The target is a nucleotidyltransferase domain-containing protein from a Bacteroidota bacterium.

Target sequence: MISKNQIDRIKQILVKIEKPQMIYLFGSYAYGKPNESSDIDILVINDYNLPRRKRGLQARKELAKLRLPIDIIFYTPDEVNKYNDASLAFITSITQKGRKLYEQPTVE

Starting design, a nanobody: QVQLVESGGGSVQPGGSLRLSCVVSGYTYSTKWMGWFRQVPGKGLEWVSGILTKSGTTYYADSVKGRFTISQDNAKNTVYLQMNSLKPEDTAMYYCAAVTINYYDGELTVYWGKGTQVTVSS

The structures and the binding effects described here are plausible, but all are computed predictions, not measurements. Residues are numbered sequentially along each chain.

## Y104R in CDR3

What happens when an aromatic ring gives way to a long, positively charged side chain? The binder's Y104 sits in CDR3, where it makes only slight contact with the target's R60. The first candidate carries one edit, Y104R.

The edit is predicted to be neutral, so the starting design remains the best design so far. R104 makes the same slight contact with R60. A side chain this loosely engaged probably has little to lose, and the positive charge finds no acidic partner.

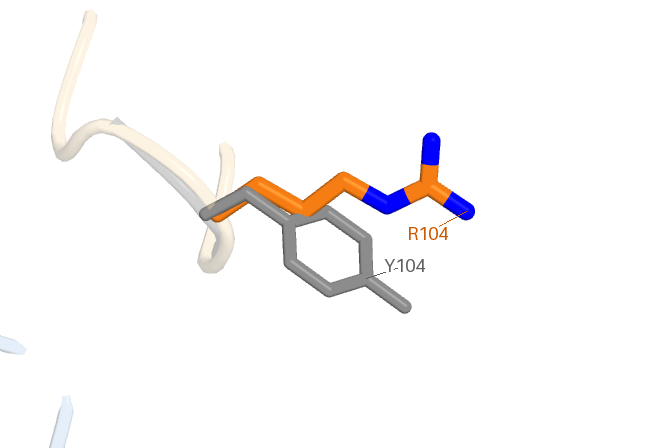
Close-up of Y104R, with the old side chain in gray and the new one in orange; no target residue is close enough to be drawn. Dashes in these pictures mark polar contacts in a single prediction; the text counts only contacts that most of the models share.

## L52P/V110I in CDR2 and CDR3

Can two greasy positions be reshaped together? The binder's L52, in CDR2, packs against the target's F90, S93 and I94. Its V110, in CDR3, packs against A86 and S87. This candidate makes L52 a proline and V110 the slightly larger isoleucine.

The pair is predicted to be strongly deleterious, and neither edit is kept. The model no longer places the binder with confidence, so there are no new contacts to interpret. Proline stiffens the backbone and is a natural suspect, but the pair doesn't show which edit does the harm.

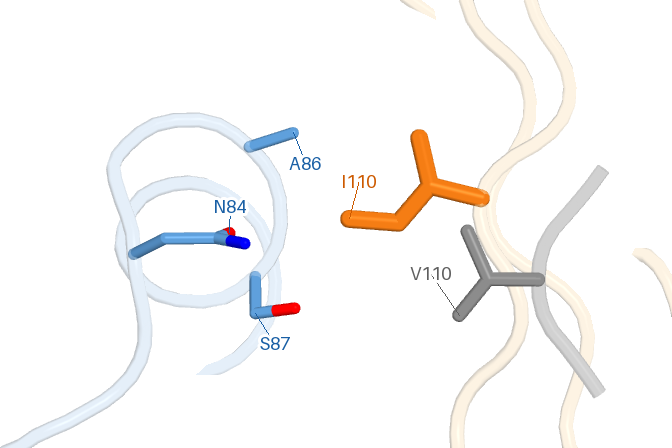
Close-up of V110I, with the target's N84, A86 and S87.

## Y104G/L108F in CDR3

Is a bigger ring welcome where a leucine now sits? The binder's L108 packs against the target's Y75, S87, F90 and I91. The candidate changes it to phenylalanine and also trims Y104, with its slight contact to R60, to glycine.

Binding is predicted to diminish greatly, and the best design so far stands. Again the model finds no dependable placement. Phenylalanine may be too bulky for the space leucine fills, though the added flexibility of glycine could also contribute.

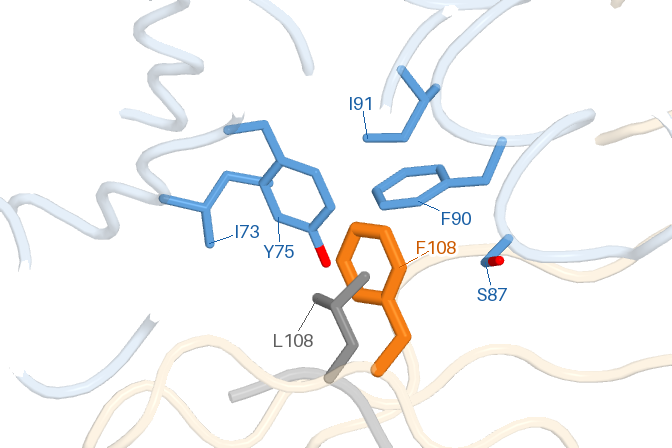
Close-up of L108F, with the target's I73, Y75, S87, F90 and I91.

## L52F/V99I in CDR2 and CDR3

What if both edits stay hydrophobic and simply add size? L52 still packs on the target's F90, S93 and I94, while V99 in CDR3 packs on A86 and F90. The candidate is L52F/V99I.

Together the edits are predicted to be neutral, so they are not carried forward. Both new side chains keep their predecessors' contacts. Around them, the binder's F37 and W47 gain packing on A89, but W33 loses its hydrogen bond to S93. These gains and losses may roughly cancel.

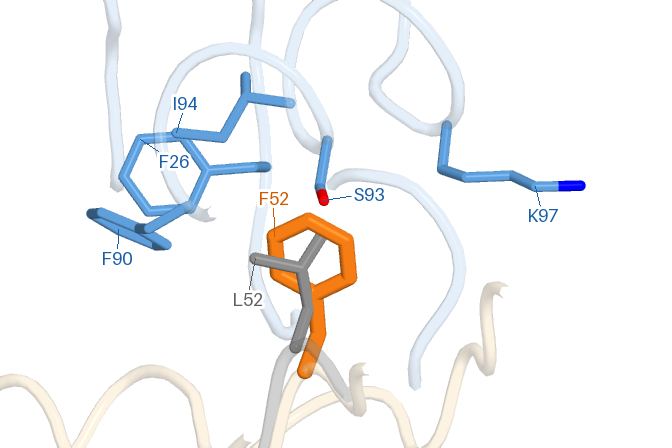
Close-up of L52F, with the target's F26, F90, S93, I94 and K97.

## T57P/E107Q in CDR2 and CDR3

Should a salt bridge ever be given up? The binder's E107 forms one with the target's R53, and its side chain also hydrogen-bonds to R53's backbone. In CDR2, T57 packs on K97. This candidate turns E107 into uncharged glutamine and T57 into proline.

The pair is predicted to boost binding, and both edits are carried forward. Q107 still packs on R53 but loses the salt bridge and hydrogen bond. P57 keeps K97 and adds Y31, which L52 now reaches too. The extra nonpolar contact around Y31 may outweigh the lost charge pairing, although the edits were not separated.

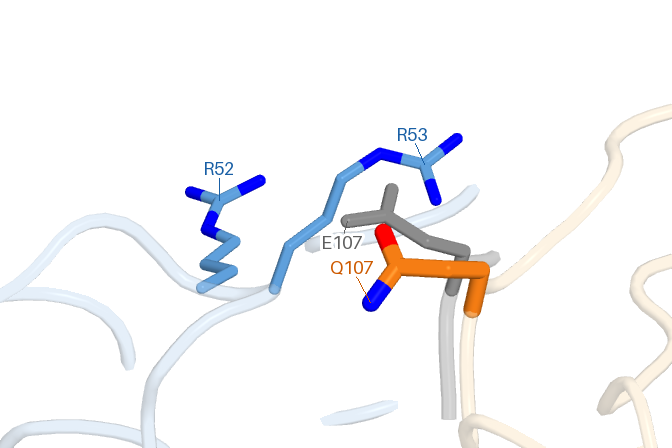
Close-up of E107Q, with the target's R52 and R53.

## L52M in CDR2

Leucine or methionine: does it matter when both are hydrophobic and similar in size? In the updated design, L52 packs on the target's Y31, F90, S93 and I94. The candidate has the single edit L52M.

It is expected to help, and M52 joins the best design so far. The new side chain touches the same four residues, while the binder's W47 gains packing on A89. Methionine's flexible chain may suit this mixed surface better, but the contacts explain the gain only in part.

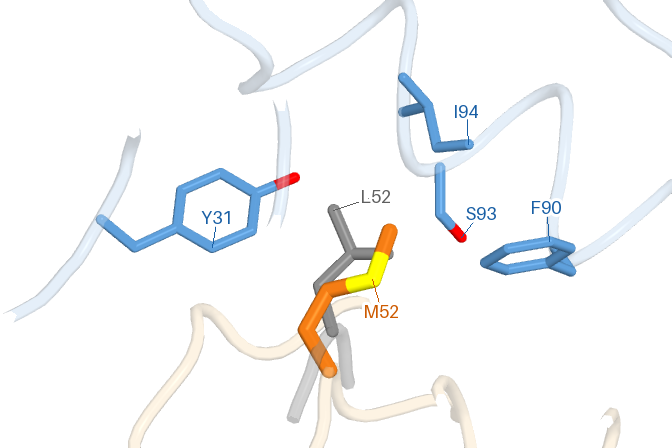
Close-up of L52M, with the target's Y31, F90, S93 and I94.

## D105T in CDR3

How much does the acid at position 105 contribute? The binder's D105 forms a salt bridge with the target's R53, and its backbone hydrogen-bonds to R60. The edit D105T removes the charge.

The predicted effect is neutral, and D105 stays. Threonine cannot form the salt bridge, yet the backbone hydrogen bond to R60 survives. That suggests the charge adds little here.

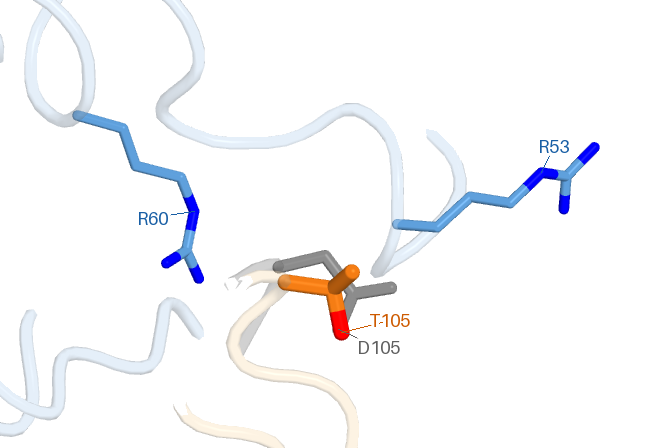
Close-up of D105T, with the target's R53 and R60.

## Y103R/Q107R in CDR3

What might two arginines do in the same loop? Y103 packs on the target's P69, and Q107 packs on R53. The candidate replaces both with arginine.

The pair is predicted to be beneficial, and both arginines are carried forward. R103 keeps its packing on P69 and gains salt bridges with D39 and D71, a sensible match of opposite charges. R107, by contrast, has no steady contact with the target, perhaps because it and R53 are both positive. R103 therefore looks the likelier source of the gain, though the pair leaves this unproven.

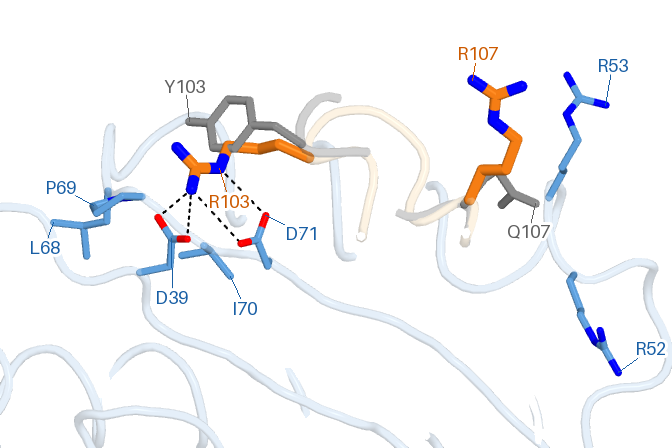
Close-up of Y103R/Q107R, with the target's D39, R52, R53, L68, P69, I70 and D71.

## Y104E in CDR3

Would a negative charge at position 104 find the target's R60, which Y104 only grazes? The edit is Y104E.

Its effect is predicted to be neutral, so Y104 remains. E104 comes no closer to R60 than tyrosine did. Opposite charges help only when they can meet, and here they apparently do not.

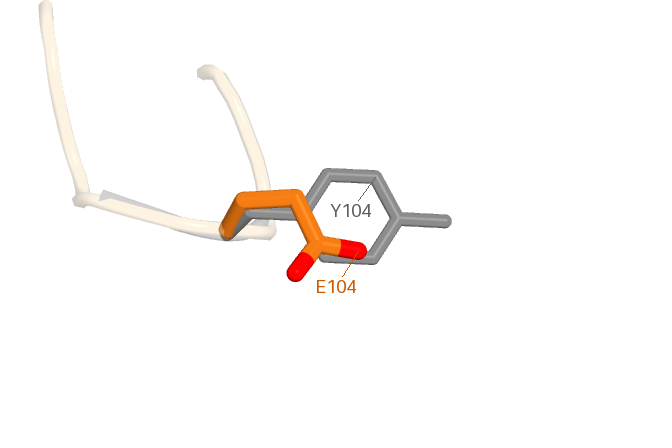
Close-up of Y104E; no target residue is close enough to be drawn.

## K32D/Y59T in CDR1 and CDR2

What does reversing a charge do in CDR1? The binder's K32 forms salt bridges with the target's D39, D41 and D71, and packs on F90. In CDR2, the side chain of Y59 hydrogen-bonds to the backbone of S93 and packs on S93 and K97. The candidate is K32D/Y59T.

Binding is predicted to diminish greatly, and both original residues stay. D32 places a negative charge near the negative D41 and D71, while T59 keeps only the packing on K97. Repulsion probably accounts for part of the loss, but the edits share the blame.

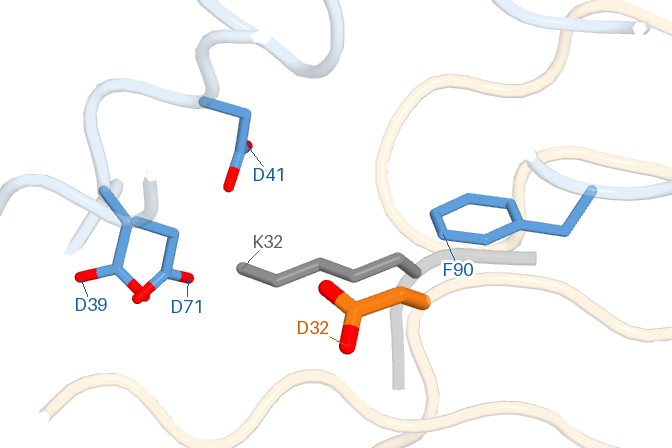
Close-up of K32D, with the target's D39, D41, D71 and F90.

## Y29W/D105G in CDR1 and CDR3

Can a larger ring in CDR1 reach more of the target? Y29 makes slight contact with D39. The candidate makes it tryptophan and also strips D105, whose backbone hydrogen-bonds to R60, down to glycine.

The pair is expected to hurt, and the best design so far is unchanged. W29 loses its hold on D39, while G105 keeps the backbone hydrogen bond. Glycine's flexibility may carry a cost, but the contacts don't settle the cause.

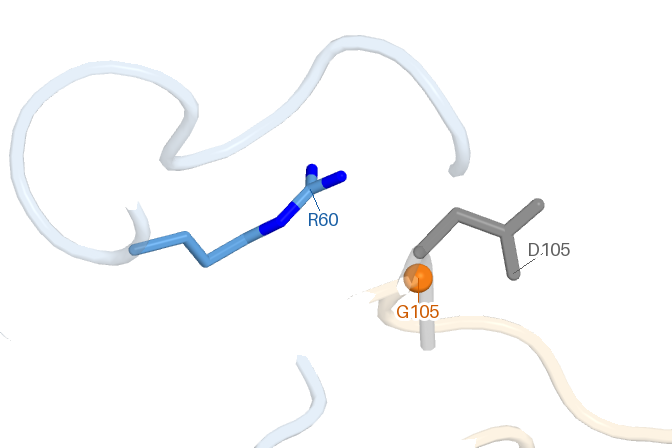
Close-up of D105G, with the target's R60.

## Y104F/G106P in CDR3

What if a flexible glycine becomes a rigid proline? The binder's G106 lies lightly against the target's R60, I72 and I73, and Y104 against R60. The edits are Y104F and G106P.

This candidate is predicted to be deleterious, so neither edit is kept. P106 gains packing on R53 and R60, but the neighboring D105 loses its backbone hydrogen bond to R60. Proline's rigidity may disturb the loop; the effect of Y104F is not isolated.

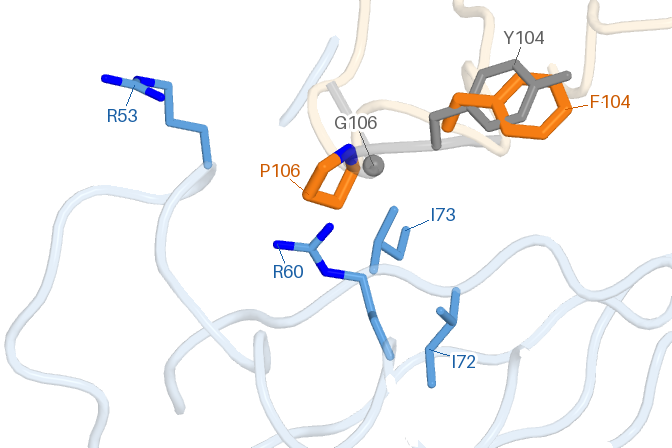
Close-up of Y104F/G106P, with the target's R53, R60, I72 and I73.

## V99L in CDR3

Does one more carbon improve a hydrophobic contact? V99 packs on the target's A86 and F90. This candidate changes it to leucine, with no other edit.

V99L is predicted to diminish binding, and valine stays. L99 keeps F90 but loses A86, and the binder's I101 no longer packs on D71. The larger side chain seems to fit less well here.

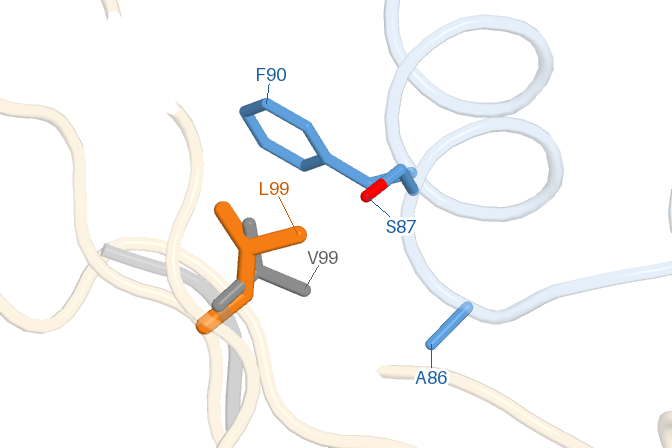
Close-up of V99L, with the target's A86, S87 and F90.

## V110T in CDR3

Valine and threonine are close in size, so what does a hydroxyl group change? V110 packs on the target's A86. The single edit is V110T.

The change is predicted to be neutral, and V110 remains. T110 still packs on A86 and adds a hydrogen bond to S87. That gain may be offset by the cost of burying a more polar side chain.

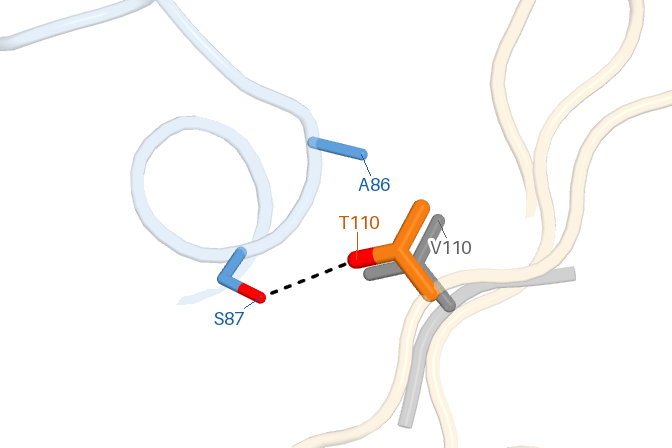
Close-up of V110T, with the target's A86 and S87.

## Y59D/L108T in CDR2 and CDR3

Can smaller, more polar side chains hold these two positions? Y59 hydrogen-bonds to the backbone of the target's S93 and packs on S93 and K97. L108 packs on S87, F90 and I91. The candidate is Y59D/L108T.

It is predicted to be strongly deleterious, and both originals are retained. D59 finds a hydrogen bond to Y83 but gives up its former contacts, and T108 only grazes I73 and Y75. The loss of nonpolar packing is a likely reason, with the two contributions unseparated.

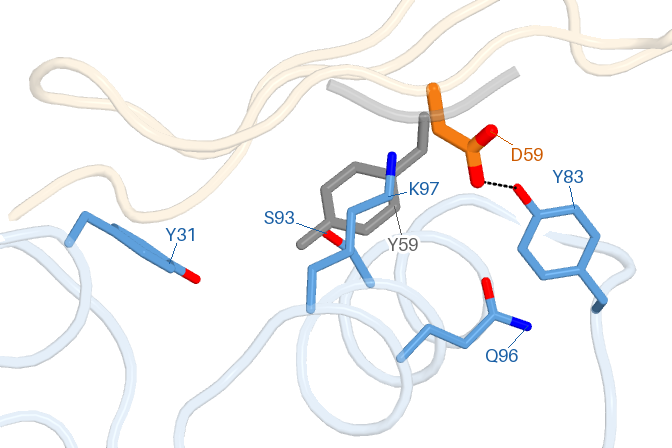
Close-up of Y59D, with the target's Y31, Y83, S93, Q96 and K97.

## S55T/G106I in CDR2 and CDR3

If G106 has little side chain to offer, would a greasy one do more? It lies lightly against the target's R60, I72 and I73, while S55 has no steady contact. The candidate is S55T/G106I.

Together these edits are expected to hurt, and the best design so far stands. I106 packs on R53, R60 and F74, and T55 grazes Y31 and G32, yet D105 loses its backbone hydrogen bond to R60. Bulk at 106 may displace the loop, though the pair is not resolved.

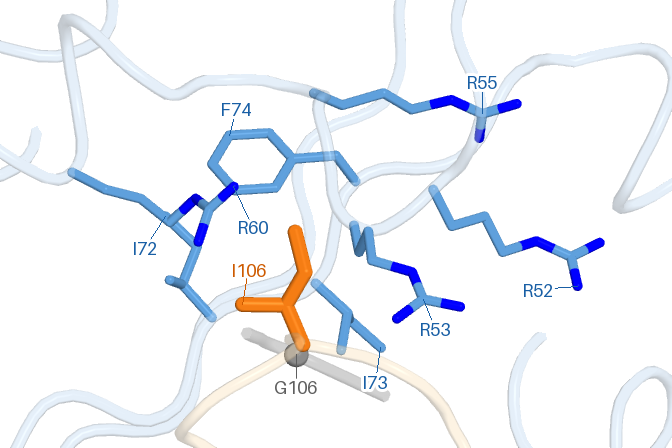
Close-up of G106I, with the target's R52, R53, R55, R60, I72, I73 and F74.

## D105P/L108Y in CDR3

Could tyrosine replace leucine at 108 while proline takes position 105? L108 packs on the target's S87, F90 and I91, and D105's backbone hydrogen-bonds to R60. The edits are D105P and L108Y.

The predicted effect is strongly deleterious, and neither is adopted. P105 has no backbone N–H and only grazes R60. Y108 shifts to I73 and F90, while I101 loses its packing on F26, I73 and F90. A bulky ring probably crowds this region, but proline may be equally at fault.

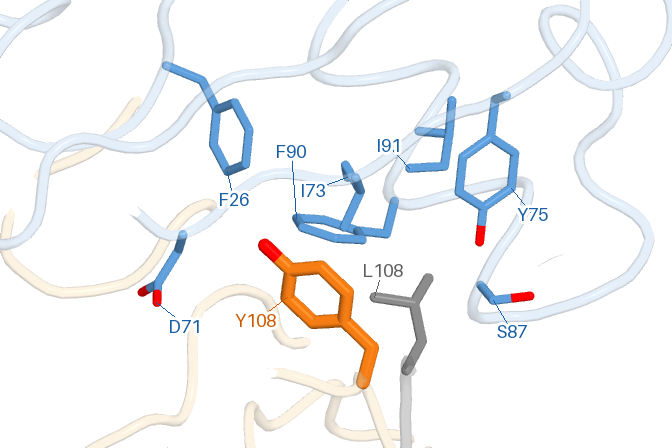
Close-up of L108Y, with the target's F26, D71, I73, Y75, S87, F90 and I91.

## What this target wants from a binder

The overall best design carries L52M, T57P, Y103R and E107R, the last reached by way of glutamine. It is predicted to bind far better than the start.

Final design: QVQLVESGGGSVQPGGSLRLSCVVSGYTYSTKWMGWFRQVPGKGLEWVSGIMTKSGPTYYADSVKGRFTISQDNAKNTVYLQMNSLKPEDTAMYYCAAVTINRYDGRLTVYWGKGTQVTVSS

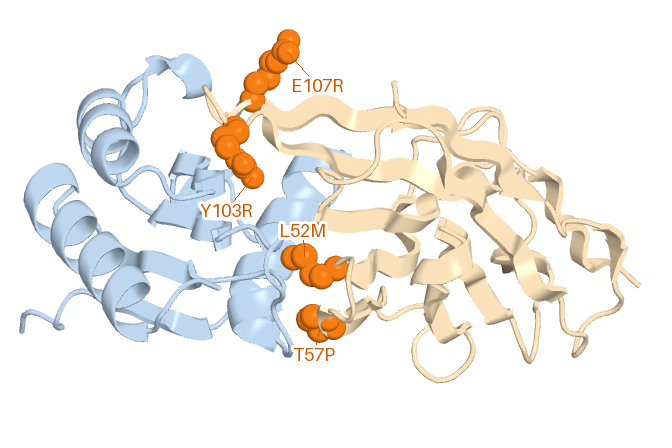
The whole final complex, with the target in pale blue, the binder in pale orange and the side chains that differ from the start as orange spheres.

The predictions favor positive charge facing the target's acidic D39, D41 and D71. K32 and R103 supply it, and an acid at 32 is best avoided. Positive charge is no general remedy, however: at 104, arginine and glutamate alike change nothing.

Around F90, the predictions favor nonpolar side chains of the right size. Methionine suits 52 and valine suits 99, where leucine alone is worse. Leucine is the safest choice at 108: phenylalanine, threonine and tyrosine all accompany large losses, though always beside another edit. Position 110 tolerates threonine.

In CDR2, Y59 is worth keeping for its contacts with S93 and K97, and proline at 57 comes with a gain. In CDR3, glycine at 106 looks preferable, since both bulkier replacements coincide with a lost backbone hydrogen bond at 105 and weaker predicted binding. Position 105 itself accepts threonine, while glycine and proline there appear only in losing pairs.